Client: My target is a bifunctional nuclease family protein from a Thermoproteota archaeon: MSEFVKTRVAGLMALETPLGPSPVVLLEDDKERILLIVIGRAEASSIAVALEGRESEVPLSHDVFLDAMKKFGITLREARIYGIEGQRFLAKLILESSAGTREIEARPSDSIALALRAEVPITVSEDVMEQASFSKSELLGEEGAEEAE

The starting design is a 73-residue minibinder: NRLRELFERYSRRYDVTIIDDDNDDEIVAEVRGKNRPYIFRVRPLYRSPDFDEEEWLEMVVGVILIFAAKLDR

Predicted complex (target, then binder):
Amino acid sequence: MSEFVKTRVAGLMALETPLGPSPVVLLEDDKERILLIVIGRAEASSIAVALEGRESEVPLSHDVFLDAMKKFGITLREARIYGIEGQRFLAKLILESSAGTREIEARPSDSIALALRAEVPITVSEDVMEQASFSKSELLGEEGAEEAE
Amino acid sequence: NRLRELFERYSRRYDVTIIDDDNDDEIVAEVRGKNRPYIFRVRPLYRSPDFDEEEWLEMVVGVILIFAAKLDR
């Protein structure tokens, strides 16, 4: 089993590229490694709302989901980004209730949005960070200009 | 403004030109590729308070360069 490292949202940006919109969220660990995750526009907006601490006049889908969990005695404990399959990051939610611990597969974007609202850790496996992250220097220096493969 | 100062530094180290930095919260960058320039538009939605503006703009340039490198392949 891979070890998991805690991360935080370092940034969120709406990026328009020649191939179209590619909103991105950046997760940073305690070694200044940055994981760049391409996400959807709606999910980016939801993450932004959570990061600013704003309450919407109308509950967003992520708010409703957490409220439903709470009403049934289910607690979100952690969002994990645990793997890579093809070009996609794999994530799961760690849930607890009186019935014990359960895991649910989820998109990284939804997992991040929920974890921020629940104020629980967003973690990434060491294998994923080693395989797919960039150091801060790689992003900004001569190394950052090279293709990340 | 501060983007102009960063532009002068980054245009020497990277093949990136900041085109429009005064109009709103959007950064427009041209990255010179192998065959043609690529145009990127970036609107920051969130910046961690742990990054000052210069560090944040460096991250934005880095992200743009990662995407540009993929387009050249």

How does it sit?

Consultant: Every structure and outcome here is a computed prediction, untested by experiment. The binder's third strand pairs with the target's backbone at L12, A14 and E16. Its second helix lays W56, M59, V60, V63 and F67 across a hydrophobic sheet that includes target M13, L15, L26 and L36. Each trial is compared with the incumbent, the best design so far.

Client: The first trial makes L45M and Y46S in strand 3. Both original residues pair with target L12, and Y46 also touches target V9 and L51. Where does the variant stand?

Consultant: Far behind the start in predicted binding. M45 keeps leucine's contacts, while S46 keeps the backbone bond but trades target V9 and L51 for A48. Losing the ring is the likelier cause, though neither substitution is isolated.

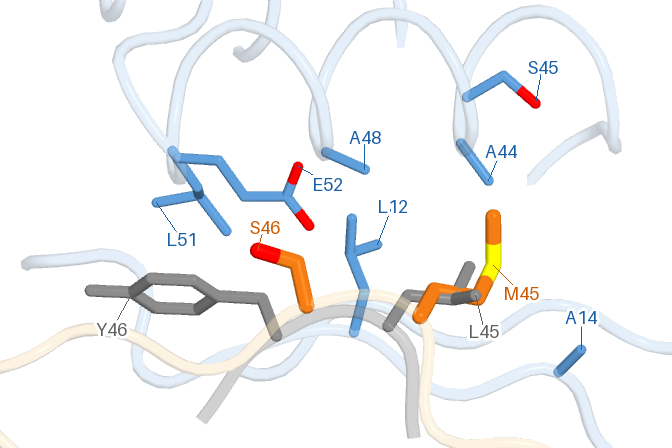
L45M and Y46S near target L12, A14, A48 and L51, with old side chains gray, new ones orange and target residues blue. The close-ups each come from a single predicted structure, whose polar contacts are dashed; the description keeps to bonds found in a majority of the models.

Client: Could F7Y, E8R and E58R boost binding? F7 and E8, in helix 1, have no steady contact, and E58, in helix 2, touches target L140.

Consultant: Yes, predicted binding improves, and this becomes the incumbent. Y7 nestles against target F134, E138 and L139 and hydrogen-bonds to the E138 backbone. Binder R8 and R58 form salt bridges with target E138 and E142, respectively. Positive charge plausibly suits this acidic stretch, but the credit belongs to the set.

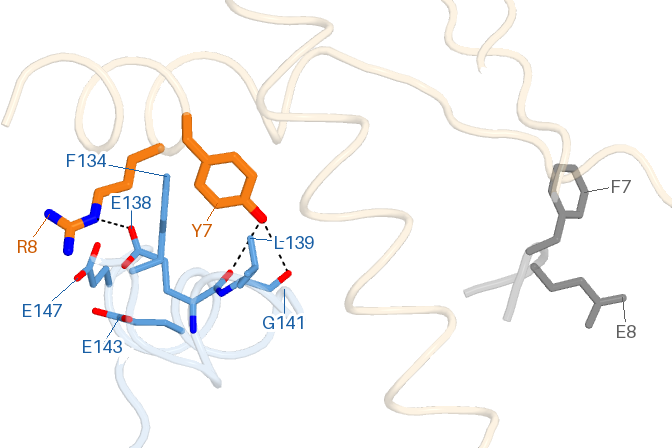
F7Y and E8R beside target F134, E138 and L139, with the old binder overlaid on the new pose.

Client: In helix 1, R12 hydrogen-bonds to the backbone of target G144. In what direction, if any, would R12L move binding?

Consultant: It is predicted to stay put, so R12 remains. Leucine finds no lasting partner, which suggests that this bond to the target's tail is worth little.

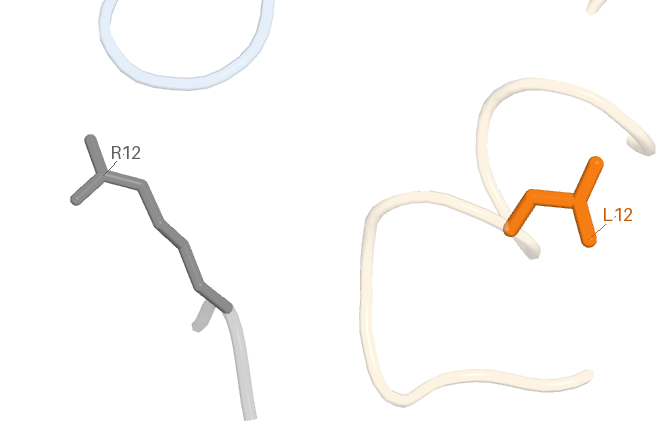
R12L, with the old binder overlaid and no target residue near enough to draw.

Client: I66, in helix 2, rests on target F134 and L139. Where does I66M stand against the incumbent?

Consultant: Behind it in predicted binding. Methionine keeps target F134 and exchanges L139 for L36, while binder N1 loses its contacts with target Q131 and A132. A long, flexible side chain may fit here less well than a compact, branched one.

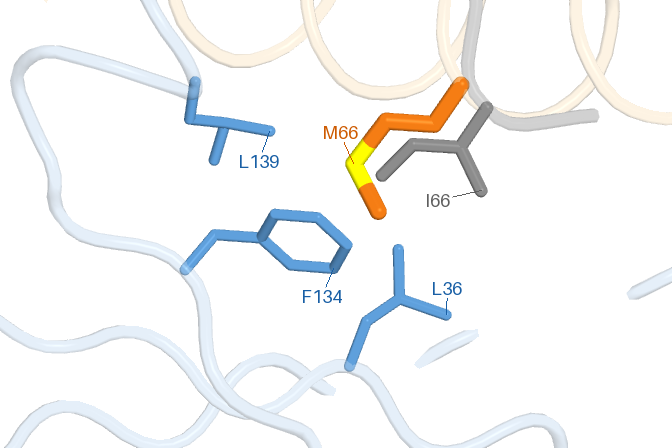
I66M among target L36, F134 and L139.

Client: R47, in strand 3, only grazes target A10. Could R47Q strengthen binding?

Consultant: No, binding is expected to stay level, and the incumbent holds. Glutamine grazes the same residue, so this side chain probably contributes little.

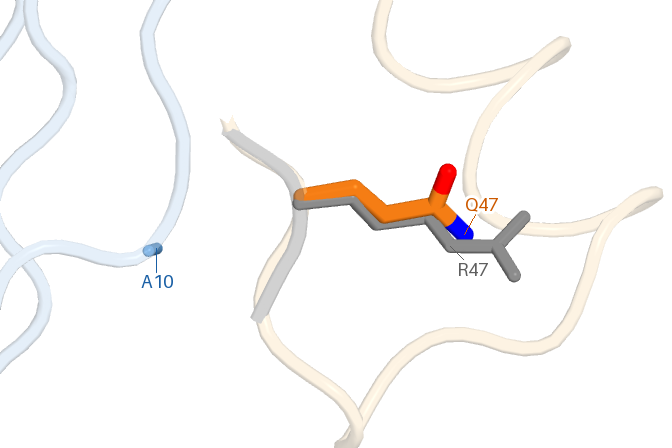
R47Q beside target A10.

Client: Which way, if any, would N1M, L6R and R73Q move binding? N1 touches target Q131 and A132, hydrogen-bonding to the former's backbone. L6 in helix 1 and R73 at the C-terminus have no stable partners.

Consultant: Neither way in the prediction, so none is kept. None of the new residues holds on to the target, which suggests that N1's contacts are dispensable.

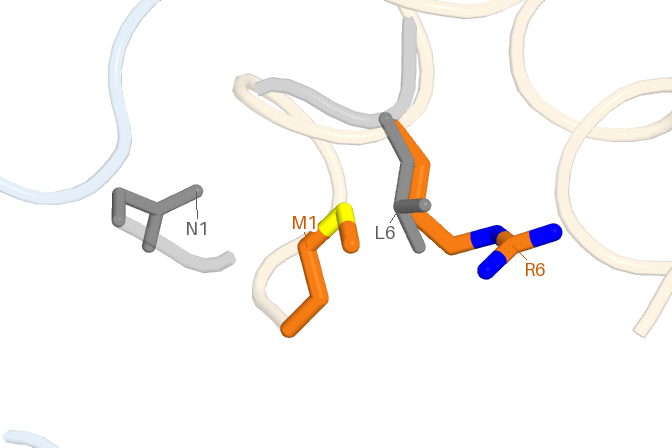
N1M and L6R, with the old binder overlaid and no target residue within drawing range.

Client: In strand 3, R43 pairs with the backbone of target A14, and in the following loop F51 touches target A10 and K136. Where does R43P with F51Y stand?

Consultant: Its computed binding falls behind the incumbent's. Y51 keeps those contacts and adds a hydrogen bond to target E28, but P43 loses the backbone bond. Proline has no amide hydrogen to donate, so broken strand pairing is my suspect, though the two changes come together.

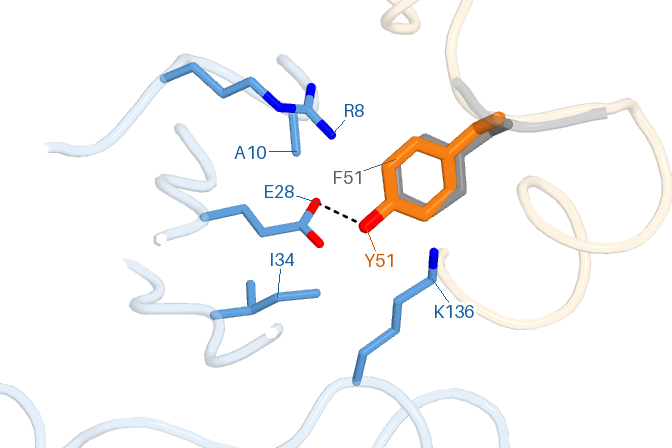
F51Y near target A10, E28 and K136.

Client: Could F51M, G62D and I66L improve binding? F51 lies against target A10 and K136. In helix 2, G62 skims target L139, and I66 meets target F134 and L139.

Consultant: No, they are predicted to reduce it. M51 hardly reaches its old partners, D62 presses on target L139, and L66 retains only target F134. Lost aromatic packing, a charge against a hydrophobic residue and altered branching could each contribute.

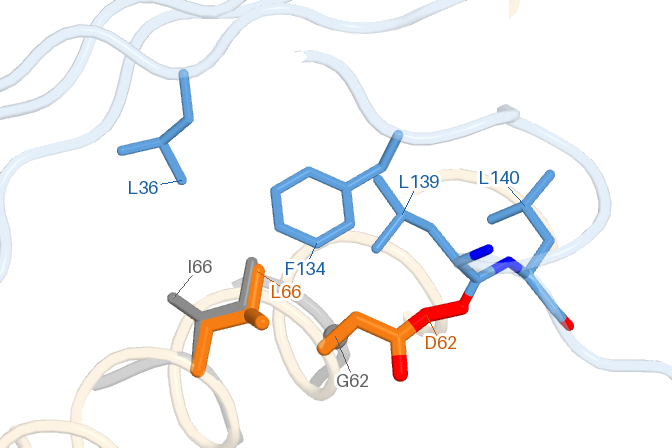
I66L and G62D near target L36, F134, L139 and L140.

Client: R2, in the N-terminal loop, has no steady contact. In what direction, if any, would R2L take binding?

Consultant: Upward in the prediction, and R2L joins the incumbent. L2 only brushes target Q87, but binder R4 gains contacts with target Q131 and A132. The benefit may be indirect, through a better-seated N-terminus.

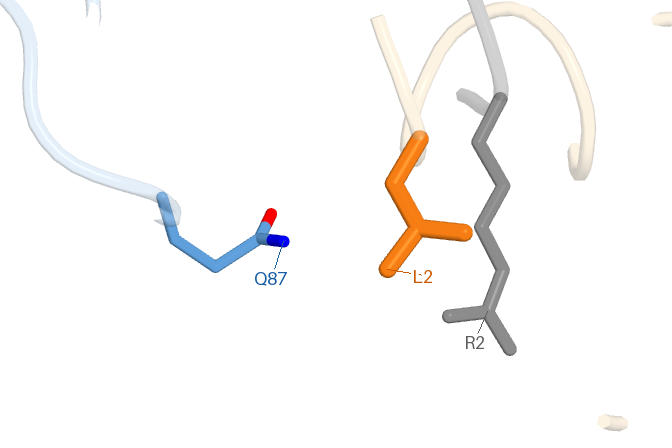
R2L beside target Q87.

Client: Y46 now touches target V9, A10 and L51, and V60, in helix 2, sits on target M13. Where does Y46V with V60E stand?

Consultant: Behind the incumbent in modelled binding. V46 keeps its backbone bond and touches target L12, A48 and L51, but loses V9 and A10. E60 puts a carboxylate against target M13. Either the shorter reach or the cost of burying a charge could explain it.

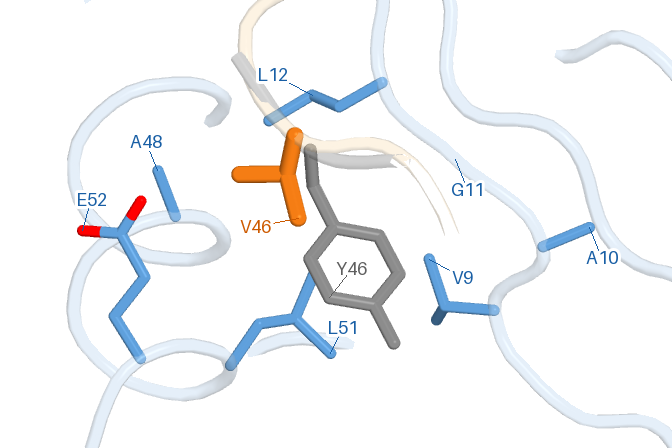
Y46V among target V9, A10, L12, A48 and L51.

Client: Could R12N with R58L boost binding? R12 now just skims target E143, while R58 touches target L140 and forms a salt bridge with E142.

Consultant: No, predicted binding weakens. N12 has no steady partner, and L58 keeps target L140 but loses the bridge. Since R12L makes little difference, the missing charge at 58 is the likelier cause.

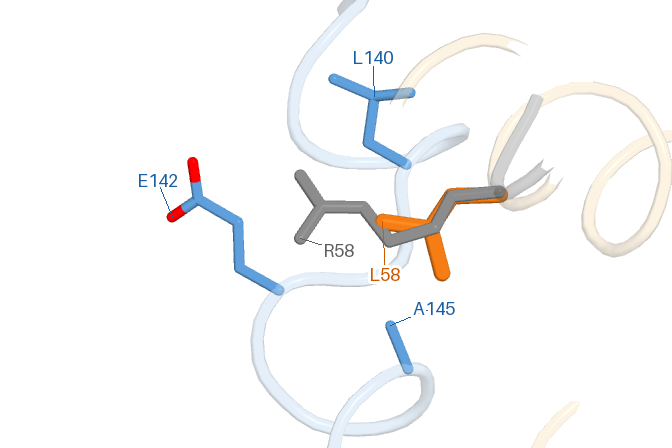
R58L near target L140, E142 and A145.

Client: L3, in helix 1, lightly touches target L36 and F134, and R47 grazes target A10. Which way, if any, would L3K with R47P move binding?

Consultant: Downward, by the prediction. Neither new residue keeps a contact, and binder R4 loses hydrogen bonds to the backbone of target E130 and Q131. Lysine may suit the hydrophobic patch poorly, and proline may distort strand 3.

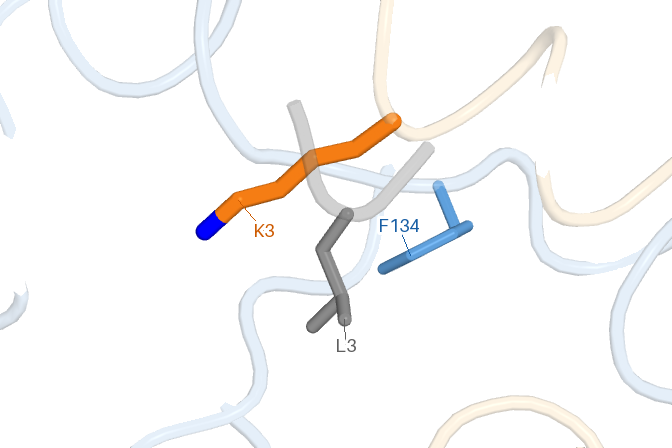
L3K near target F134, with the old binder overlaid on the new pose.

Client: N1 makes a backbone bond with target Q131. R4, in helix 1, hydrogen-bonds to the backbone of target E130, Q131 and S133 and also touches A132 and F134. Where does N1Q with R4P stand?

Consultant: Ahead in predicted binding, so both are carried forward. Those hydrogen bonds disappear and Q1 merely brushes target Q87, but P4 rests on target A132 and F134, and binder L3 settles against that same phenylalanine. Proline often suits a helix's first turn and may steady this packing, though its effect is not isolated.

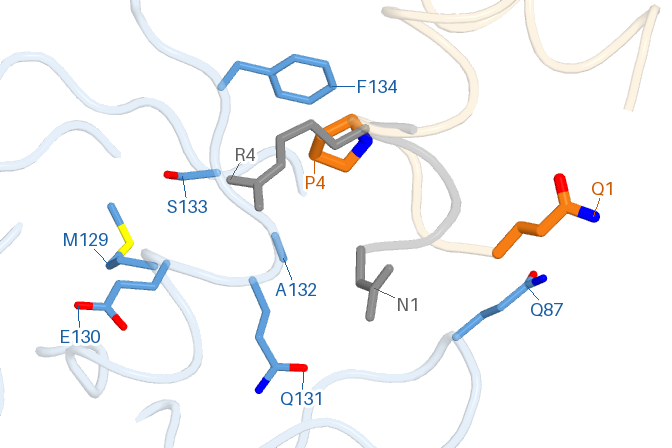
R4P and N1Q near target Q87, Q131, A132 and F134.

Client: Could I66V strengthen binding? The isoleucine still contacts target F134 and L139.

Consultant: No, computed binding stays level, and I66 remains. Valine touches target L36 and F134, just as methionine does, so losing target L139 cannot by itself explain the I66M result. Branching at the beta carbon, shared by valine and isoleucine, may be what fits.

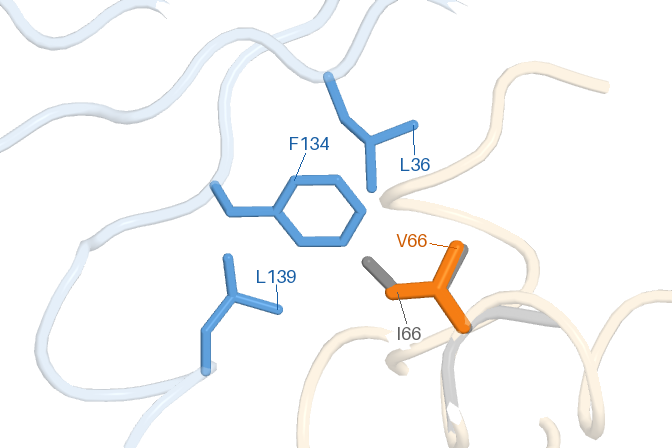
I66V among target L36, F134 and L139.

Client: In what direction, if any, would R8K, R58V and G62F move binding? Binder R8 and R58 form salt bridges with target E138 and E142, and G62 skims target L139.

Consultant: Downward in the prediction. F62 gains packing against target F134 and L139, and V58 still touches target L140, but both bridges vanish and binder Y7 lets go of target E138. The added bulk apparently fails to repay those losses, and may itself crowd Y7.

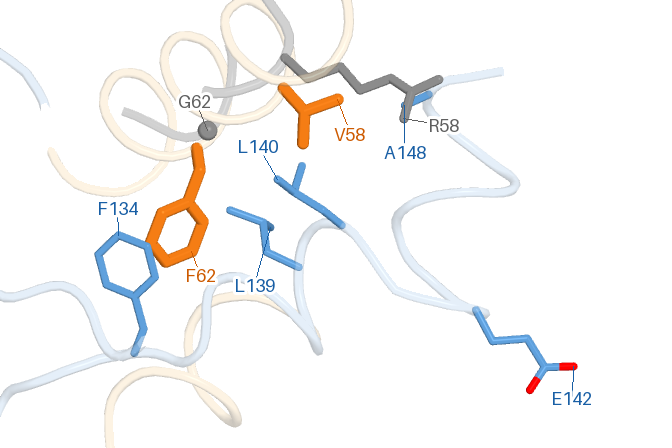
R58V and G62F near target F134, L139, L140 and E142.

Client: L3 leans on target F134, and R43 pairs with target A14. Where does L3D with R43E stand?

Consultant: Far behind the incumbent in predicted binding. E43 keeps the backbone bond and even adds a salt bridge to target R41. However, D3 scarcely reaches target F134, binder L2 loses target I84 and Q131, and binder Y7 loses target L139. I suspect aspartate unseats helix 1, though E43 may share the blame.

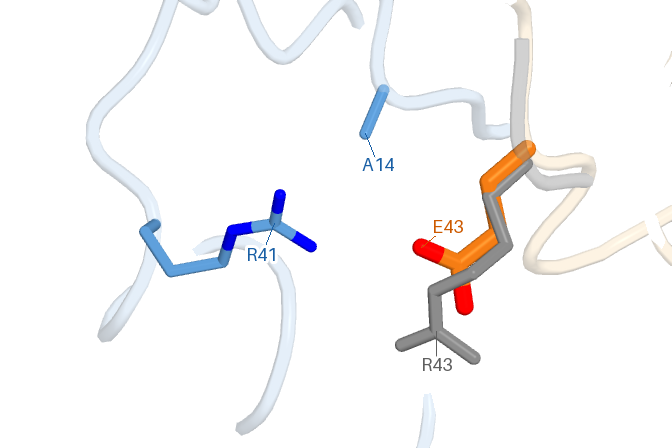
R43E beside target A14 and R41.

Client: I39, in strand 3, makes only glancing contact with target E16 and P18. Could I39P boost binding?

Consultant: No, predicted binding drops sharply. P39 makes the same faint contacts, so these do not explain it. Binder F40 shifts from target P18 to L15, and binder Y7 loosens its hold. Proline may deform the strand, with effects across the fold.

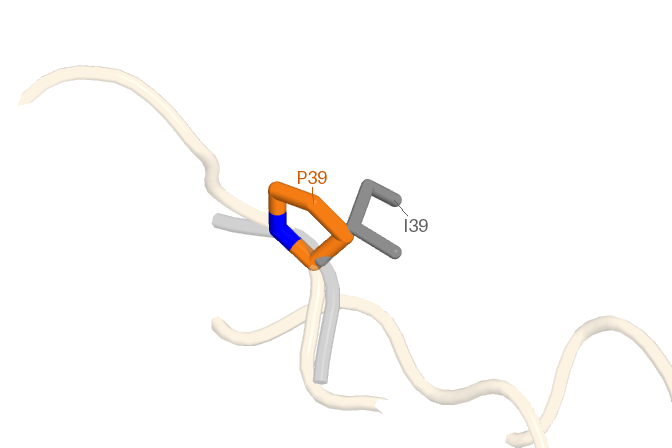
I39P, with no target residue close enough to draw.

Client: Which design comes out best overall?

Consultant: The one carrying N1Q, R2L, R4P, F7Y, E8R and E58R. It has a confidently modelled interface and is predicted to bind far better than the start: QLLPELYRRYSRRYDVTIIDDDNDDEIVAEVRGKNRPYIFRVRPLYRSPDFDEEEWLRMVVGVILIFAAKLDR

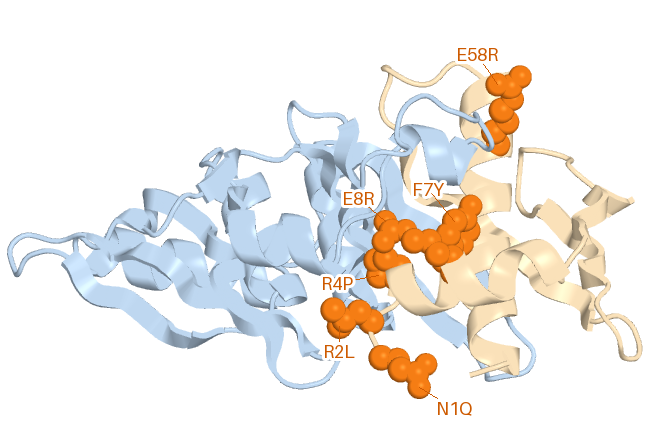
The final complex, with the target pale blue, the binder pale orange and side chains that differ from the start as orange spheres.

Client: What does this target want from a binder?

Consultant: The predictions favor a paired strand beside a hydrophobic helix. Binder R41, R43, L45, Y46 and S48 supply backbone bonds along target A10 to E16, with aromatic side chains at binder 46 and 51 adding packing. Binder W56, M59, V60, V63 and F67 cover the target's sheet, and isoleucine or valine at 66 meets target F134.

They also favor engaging the target's C-terminal region, with binder L2, L3 and P4 providing nonpolar packing, Y7 offering a ring and a hydrogen bond, and arginines at 8 and 58 facing target E138 and E142. Binder positions 12 and 47 tolerate leucine and glutamine, respectively.

They argue against proline in strand 3, charges at binder 3, 60 or 62, small residues at 46, methionine at 66 and giving up the salt bridges. Apart from I39P and I66M, those warnings rest on combined substitutions, so each is an inference.